Tuning a nanobody against a bacterial MORN repeat variant

The target is a bacterial MORN repeat variant, or possibly one domain of it: MLEKKEYANGQKVYELEDNVLTYFYEDATVKAKGPFVEDKMEGEWVFYRKTGDLWQVGHFKDNQKHGRWLRYSRDGEVEYDEHFENGKLLKKK

The starting nanobody, numbered sequentially along its chain, is: QLQLVESGGGLVQAGGSMRLSCAASRNIFDDDVGWHRQAPGKQRELVAKIFYSATYYADSVKGRFTISRDNTKNTVYLQMNSLKVEDTAVYYCAAYDEDTSETYWGQGTQVTVSS

Folding the sequences together gives this model.
């Protein structure tokens, strides 16, 4: 899924350096960032809203959601806190 | 409110192919988007999901179904190949809206596979 590298205005859609993939919004603010190894999303990924505030932090393993996934309200409070294993949501106790 | 509209369903012979579309009322690139299906008398089940480059497929459809998207059209697709009679179901598009923290569903599109 790394075919297109620039928006119509010339801004990079993404940048891959040293196995870290960074996605950008059209205004060059960071949209999402995390490890990208052997063409797969891996490890901890951080996601930002268009306004620049933190939206989500989660983990991937082999391109699938894995481990803890947190989403933050626009006020910075946790509003989603779940765990995944191989793309499957685990129920909490 | 996010609105989702499925299309592309219909009648197809076993072994055939069909492509479903899910058109969204806004850009859904950041959303966790998936296809579910419900056969008569059965529970609705997840078929495929996409989130950025990450995809998931149910074991029953791996190698036969492909989820994809076109962000310029706010559309997610399900390409279904090598269709079987047991794939007969109503197919629903679903997306998790990050702003509302809710999952939105389309009305569904019928897929009927005849032998």
């Amino acid at each position: 899924m790394l075919e297109k590298k620039e928006y119509a205005n010339g801004q990079k859609v993404y940048e891959l350096e040293d196995n870290v993939l960074t996605y950008f919004y059209e205004d060059a603010t960071v949209k999402a960032k995390g490890p990208f190894v052997e063409d797969k999303m891996e490890g901890e990924w951080v996601f930002y809203r268009k306004t620049g505030d933190l939206w989500q932090v989660g983990h991937f393993k082999d391109n699938q959601k894995h481990g803890r996934w947190l989403r933050y309200s626009r006020d910075g409070e946790v509003e989603y806190d779940e765990h995944f294993e191989n793309g499957k949501l685990l129920k909490k106790k | 409110q996010l609105q989702l509209v499925e299309s592309g369903g219909g009648l197809v012979q076993a072994g055939g192919s069909m492509r479903l579309s899910c058109a969204a009322s806004r850009n859904i690139f950041d959303d966790d988007v998936g296809w579910h299906r419900q056969a008569p008398g059965k529970q609705r089940e997840l078929v495929a999901k996409i989130f950025y480059s990450a995809t998931y497929y149910a074991d029953s459809v791996k190698g036969r179904f492909t989820i994809s998207r076109d962000n310029t059209k706010n559309t997610v697709y399900l390409q279904m190949n090598s269709l079987k009679v047991e794939d007969t179901a109503v197919y629903y598009c679903a997306a998790y809206d990050e702003d509302t923290s809710e999952t939105y569903w389309g009305q569904g599109t019928q897929v009927t596979v005849s032998s």

All structures and outcomes here are computed predictions, plausible but untested by experiment.

The first mutant, F51V in the nanobody's CDR2, leaves predicted affinity about the same. Phenylalanine rests against target F47, F60, K65 and W69, whereas valine only grazes M41 and K65. The nanobody shifts, gaining some contacts and losing others, which may even out. The starting design remains the template, the best design so far, on which each new change is made.

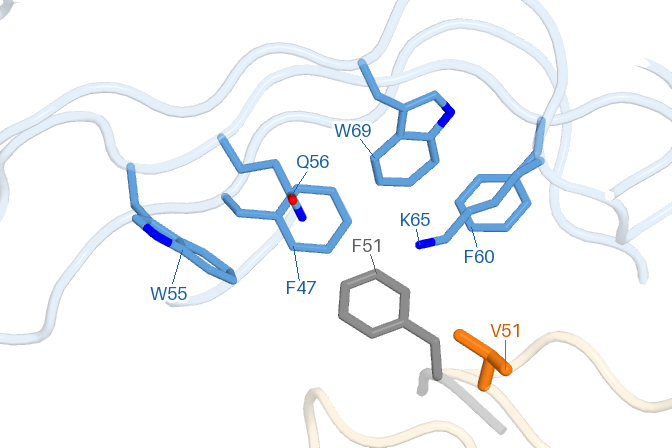
F51V beside target F47, F60, K65 and W69, with the old side chain gray, the new one orange and target residues blue. Only one of the repeated predictions is pictured each time, with dashes for its possible hydrogen bonds; a bond that most other predictions lack is treated as absent in the text.

S101Y, in CDR3, is computed to be neutral. Serine has no steady partner, while tyrosine reaches target E79 and hydrogen bonds to it. The new bond may do little more than replace bonds to water.

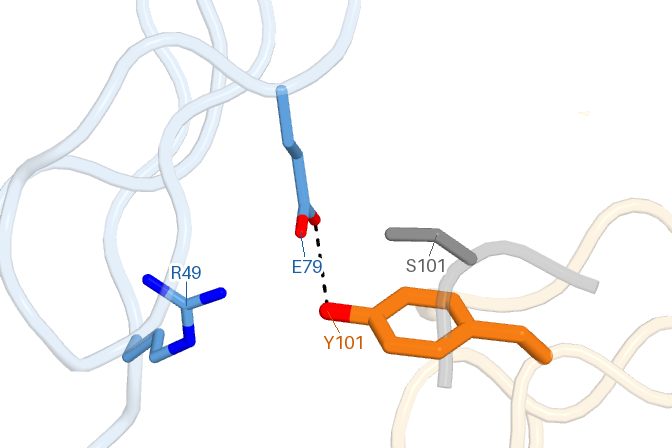
S101Y with target R49 and E79.

A54M, in CDR2, is expected to reduce affinity. Alanine's methyl group sits against target F60 and N63, but with methionine the nanobody cannot be placed reliably. The longer side chain probably has trouble fitting.

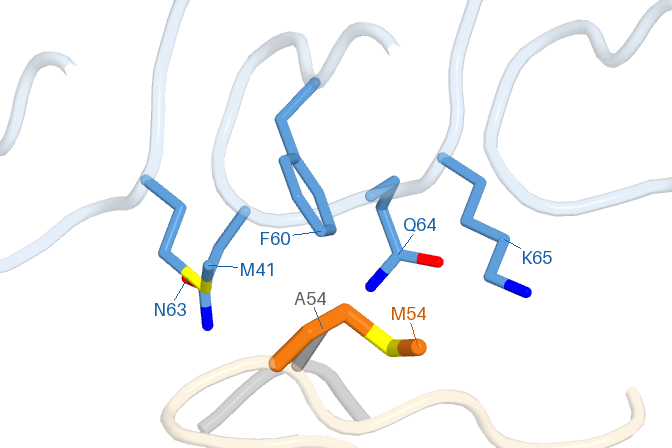
A54M among target F60, N63, Q64 and K65.

With Y56H, further along CDR2, predicted affinity holds steady. Tyrosine makes no lasting contact in this template and histidine only brushes target Q64, so neither ring appears to contribute much.

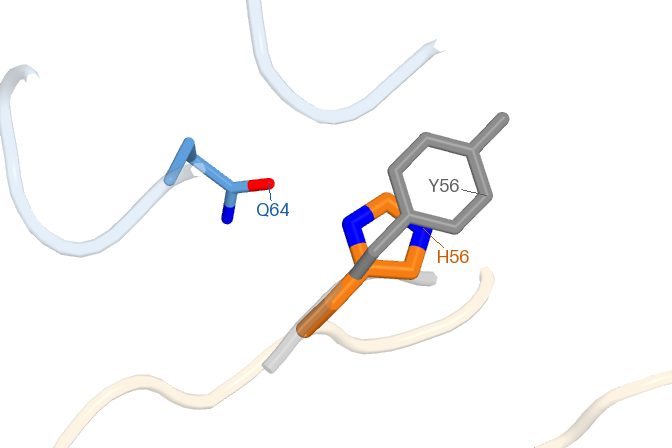
Y56H next to target Q64.

A54S brings a large predicted gain and becomes the template. Serine keeps alanine's contact with target F60, nestles against Q64 and K65, and hydrogen bonds to Q64 and the K65 backbone. Its own backbone bonds to that of target N63. As the pose shifts, binder S53 gains hydrogen bonds to N63 and binder D32 forms a salt bridge with target R71, while binder F29 leaves target K31. A hydroxyl seems to suit this spot because it adds bonding capacity with very little bulk.

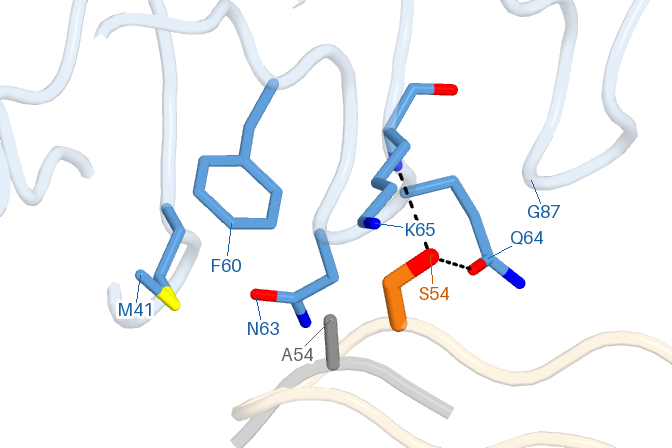
A54S with target F60, N63, Q64 and K65.

Predicted affinity drops sharply with S54N. Serine's network with target N63, Q64 and K65 gives way to a complex with no dependable arrangement. Asparagine can also hydrogen bond, so polarity is apparently not enough without suitable size and geometry.

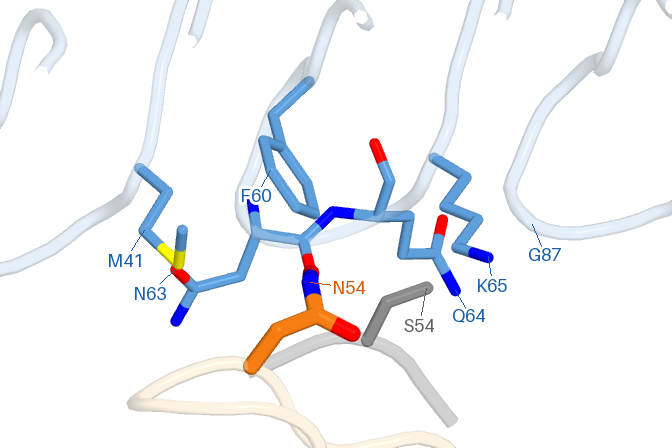
S54N amid target F60, N63, Q64 and K65.

F51R is computed to be strongly unfavorable. In the template, this phenylalanine lies among target F47, W55, F60, K65 and W69, while the arginine mutant finds no convincing way to dock. Since valine is tolerated in the starting design, the likely problem is putting a long, charged side chain into an aromatic patch beside a lysine.

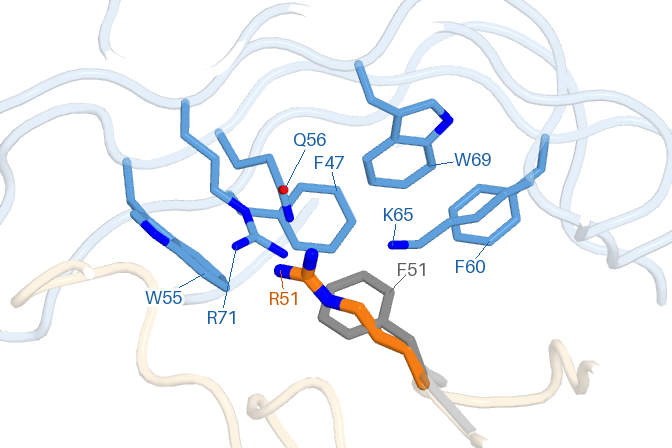
F51R laid onto the template's pose, with target F47, W55, F60, K65 and W69.

In CDR3, D99Y gives a predicted loss. Aspartate forms a salt bridge with target R74, whereas tyrosine only skims K50 and R74. The bridge from binder D32 to target R71 also disappears as other contacts rearrange. An acid seems the better match for these basic loop residues.

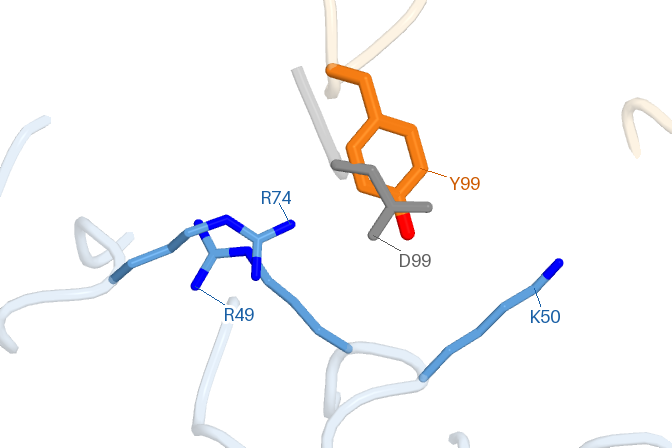
D99Y near target R49, K50 and R74.

Next door, E98R is expected to enhance affinity greatly, and it joins A54S in the template. Glutamate already hydrogen bonds to target Y25, makes a backbone hydrogen bond with R49 and touches W55. Arginine keeps all of this, lies along R49 and adds a hydrogen bond to the backbone of target Y48. Binder D99 also gains a bond to the backbone of target K50. Arginine's reach and its ability to donate to a backbone carbonyl plausibly outweigh the nearby positive charges.

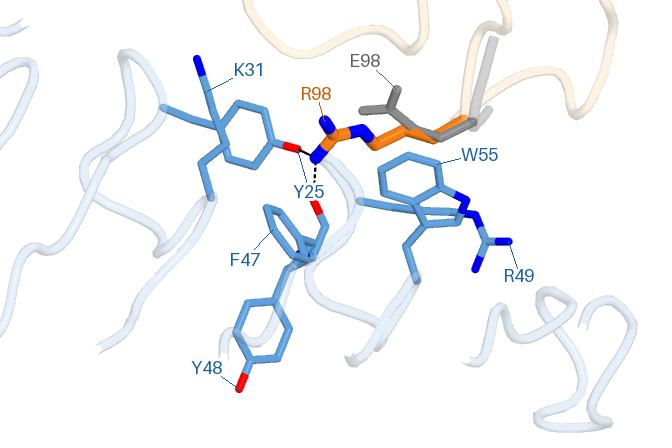
E98R with target Y25, Y48, R49 and W55.

E102Q makes no appreciable difference to predicted affinity. Neither glutamate nor glutamine at this CDR3 position holds a contact with the target, so removing the charge probably has little to act on.

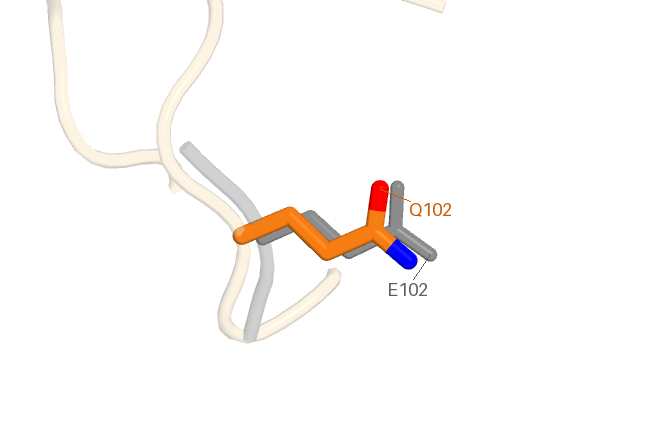
E102Q, with no target residue close enough to draw.

A large predicted loss follows from Y96R in CDR3. Tyrosine leans on target W55 and R71, partners that both suit an aromatic ring. Arginine gives up that packing and puts a positive charge close to R71, where repulsion is likely. Binder S54 also loses its packing against target K65, as does binder R98 against target R49.

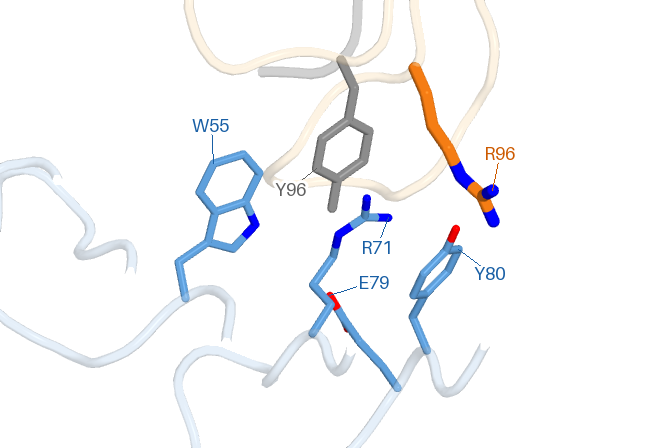
Y96R beside target W55, R71 and E79.

Back in CDR2, Y52V is expected to reduce affinity substantially. Tyrosine spans target Y23, A32, M41 and F47. Valine keeps M41 and F47 and picks up F60, but no longer reaches Y23 or A32. Binder S54, T55 and Y56 lose contacts too, suggesting that the large ring helps seat the whole loop.

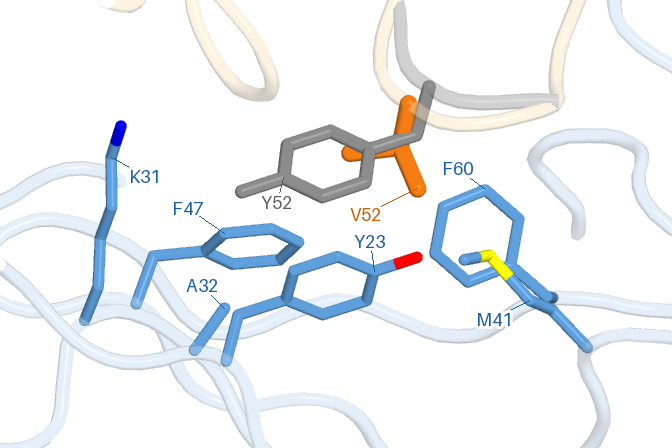
Y52V among target Y23, A32, M41, F47 and F60.

Y56W leaves computed affinity essentially unchanged. In the current template the tyrosine lies against target K88, and tryptophan does the same. The larger ring finds no additional partner, and tyrosine stays.

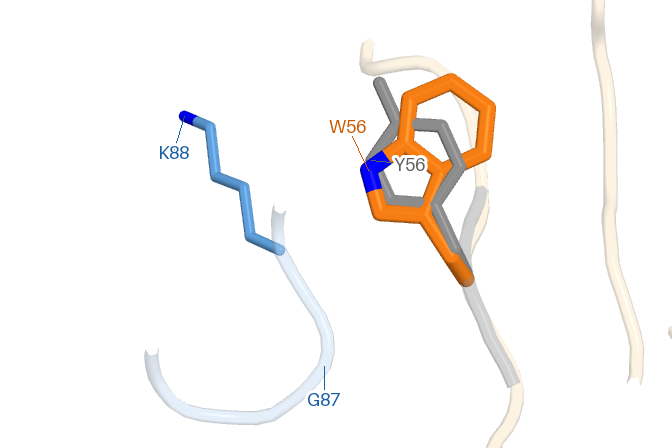
Y56W with target G87 and K88.

With S54H, predicted affinity decreases. Histidine preserves the hydrogen bonds to target Q64 and the K65 backbone and reaches G87, but loses serine's contact with F60 and its backbone bond to N63. Binder Y56 also parts from target K88. The ring seems able to reproduce only part of serine's fit.

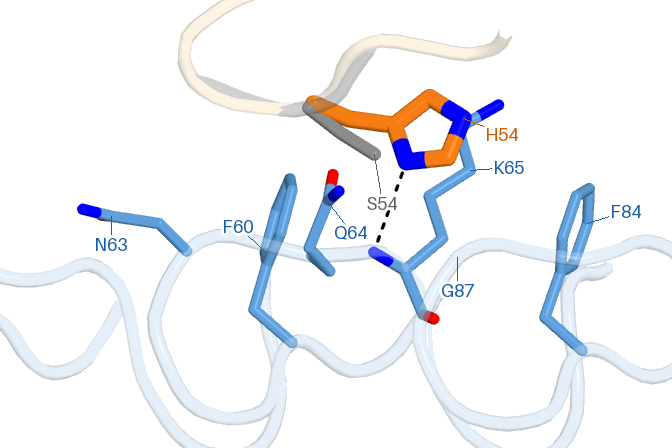
S54H alongside target F60, N63, Q64, K65 and G87.

S54I is computed to be highly unfavorable. No trustworthy binding pose emerges, so there are no new contacts to compare. Isoleucine lacks serine's hydroxyl, and its branched side chain would probably crowd the target's N63 to K65 loop.

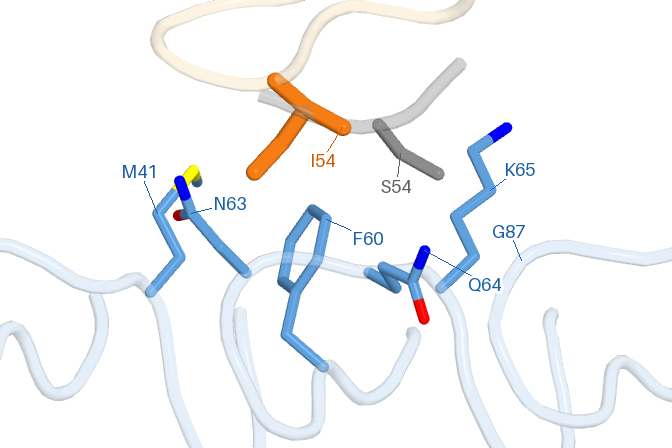
S54I with target F60, N63, Q64 and K65.

R98V produces a predicted loss. Valine still touches target R49 and W55, but arginine's hydrogen bonds with Y25, Y48 and R49 are gone, as is the bond from binder D99 to the target K50 backbone. Packing alone appears to do only part of this position's job.

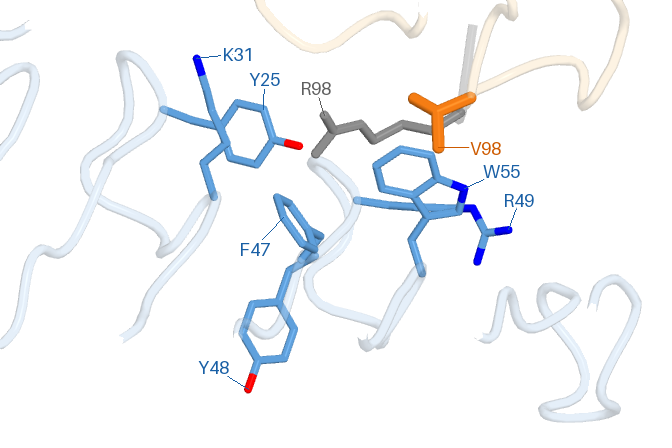
R98V near target Y25, Y48, R49 and W55.

Predicted affinity increases with D30G in CDR1, and the change is carried into the template. Aspartate has a salt bridge with target K31, while glycine makes only glancing contact with K31 and W55. However, neighboring binder F29 gains a backbone hydrogen bond with K31. Glycine's flexibility may let the loop settle in a way that is worth more than the charge pair.

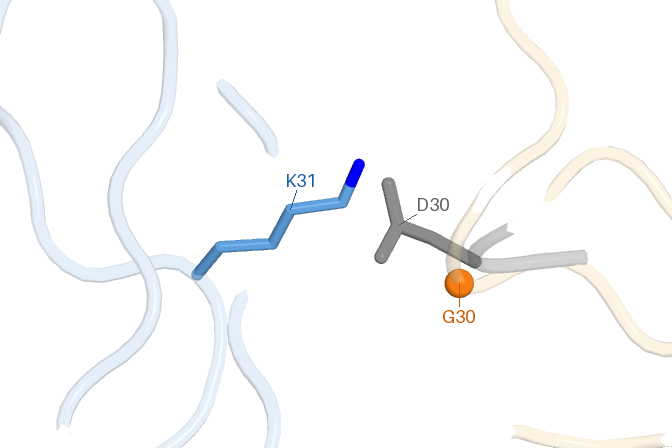
D30G beside target K31.

S101D is expected to have little effect on affinity. Serine now just brushes target R49, and aspartate forms salt bridges with R49 and R74. Binder D99 loses its own bridge to R74, though, so the new acid may largely be taking over a neighbor's partner.

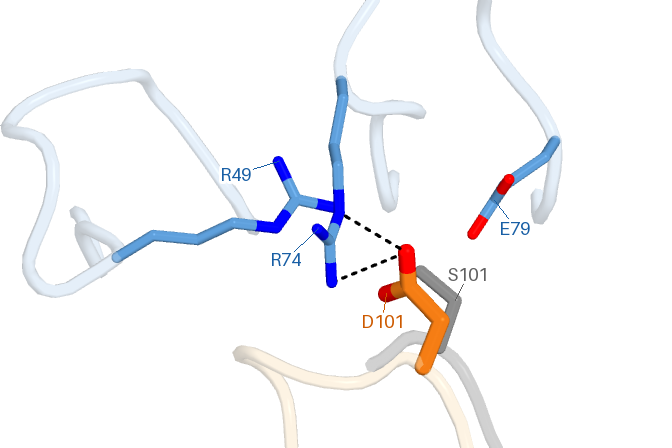
S101D with target R49, R74 and E79.

R98E, which restores the starting residue, causes a steep fall in predicted affinity. Glutamate retains contact with target Y25, R49 and W55 but loses the bond to the Y48 backbone. Also lost are binder D99's bond to the target K50 backbone, binder D32's bridge to target R71 and binder S54's packing against target K65. This supports the idea that arginine helps position the wider interface.

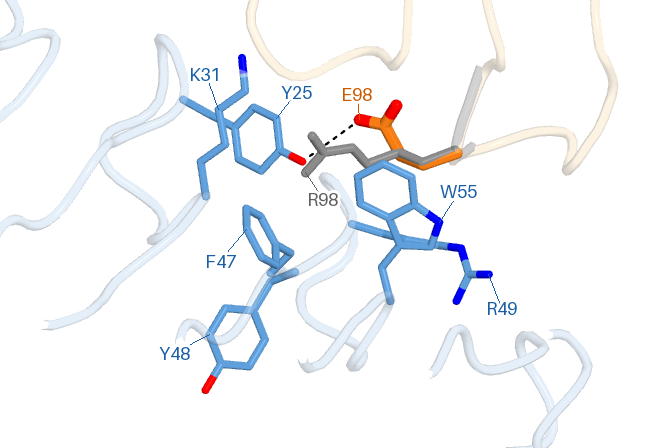
R98E among target Y25, Y48, R49 and W55.

The best design overall is D30G+A54S+E98R, with a confidently modelled interface and a large predicted gain in affinity over the start: QLQLVESGGGLVQAGGSMRLSCAASRNIFGDDVGWHRQAPGKQRELVAKIFYSSTYYADSVKGRFTISRDNTKNTVYLQMNSLKVEDTAVYYCAAYDRDTSETYWGQGTQVTVSS

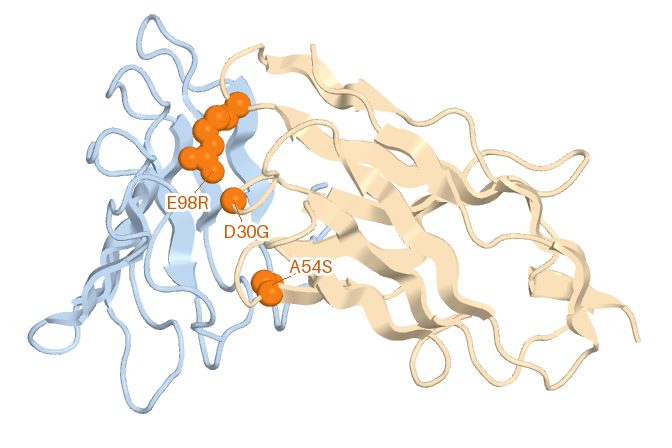
The final complex, with the target pale blue, the nanobody pale orange and the side chains that differ from the start as orange spheres.

The predictions favor a binder that covers this target's aromatic strands with hydrophobic side chains and hydrogen bonds to the nearby backbone. Binder F51, Y52 and Y96 supply the cover. Position 52 prefers its ring to a small branched residue, while 51 tolerates valine, at least in the starting design. Arginine is best avoided at 51, among the target's aromatics, and at 96, beside target R71.

The largest predicted gains come at binder positions 54 and 98. Position 54 favors a small, polar serine against the target's N63 to K65 loop, and every bulkier residue tried there fares worse. Position 98 favors arginine, a long donor that reaches the backbone of target Y48, over glutamate or valine. Around them, the preferred design has glycine at 30 and keeps the acids D32, facing target K65 and R71, and D99, facing target R74. The changes tried at binder positions 56, 101 and 102 offer no clear predicted benefit, even when they add a hydrogen bond or salt bridge.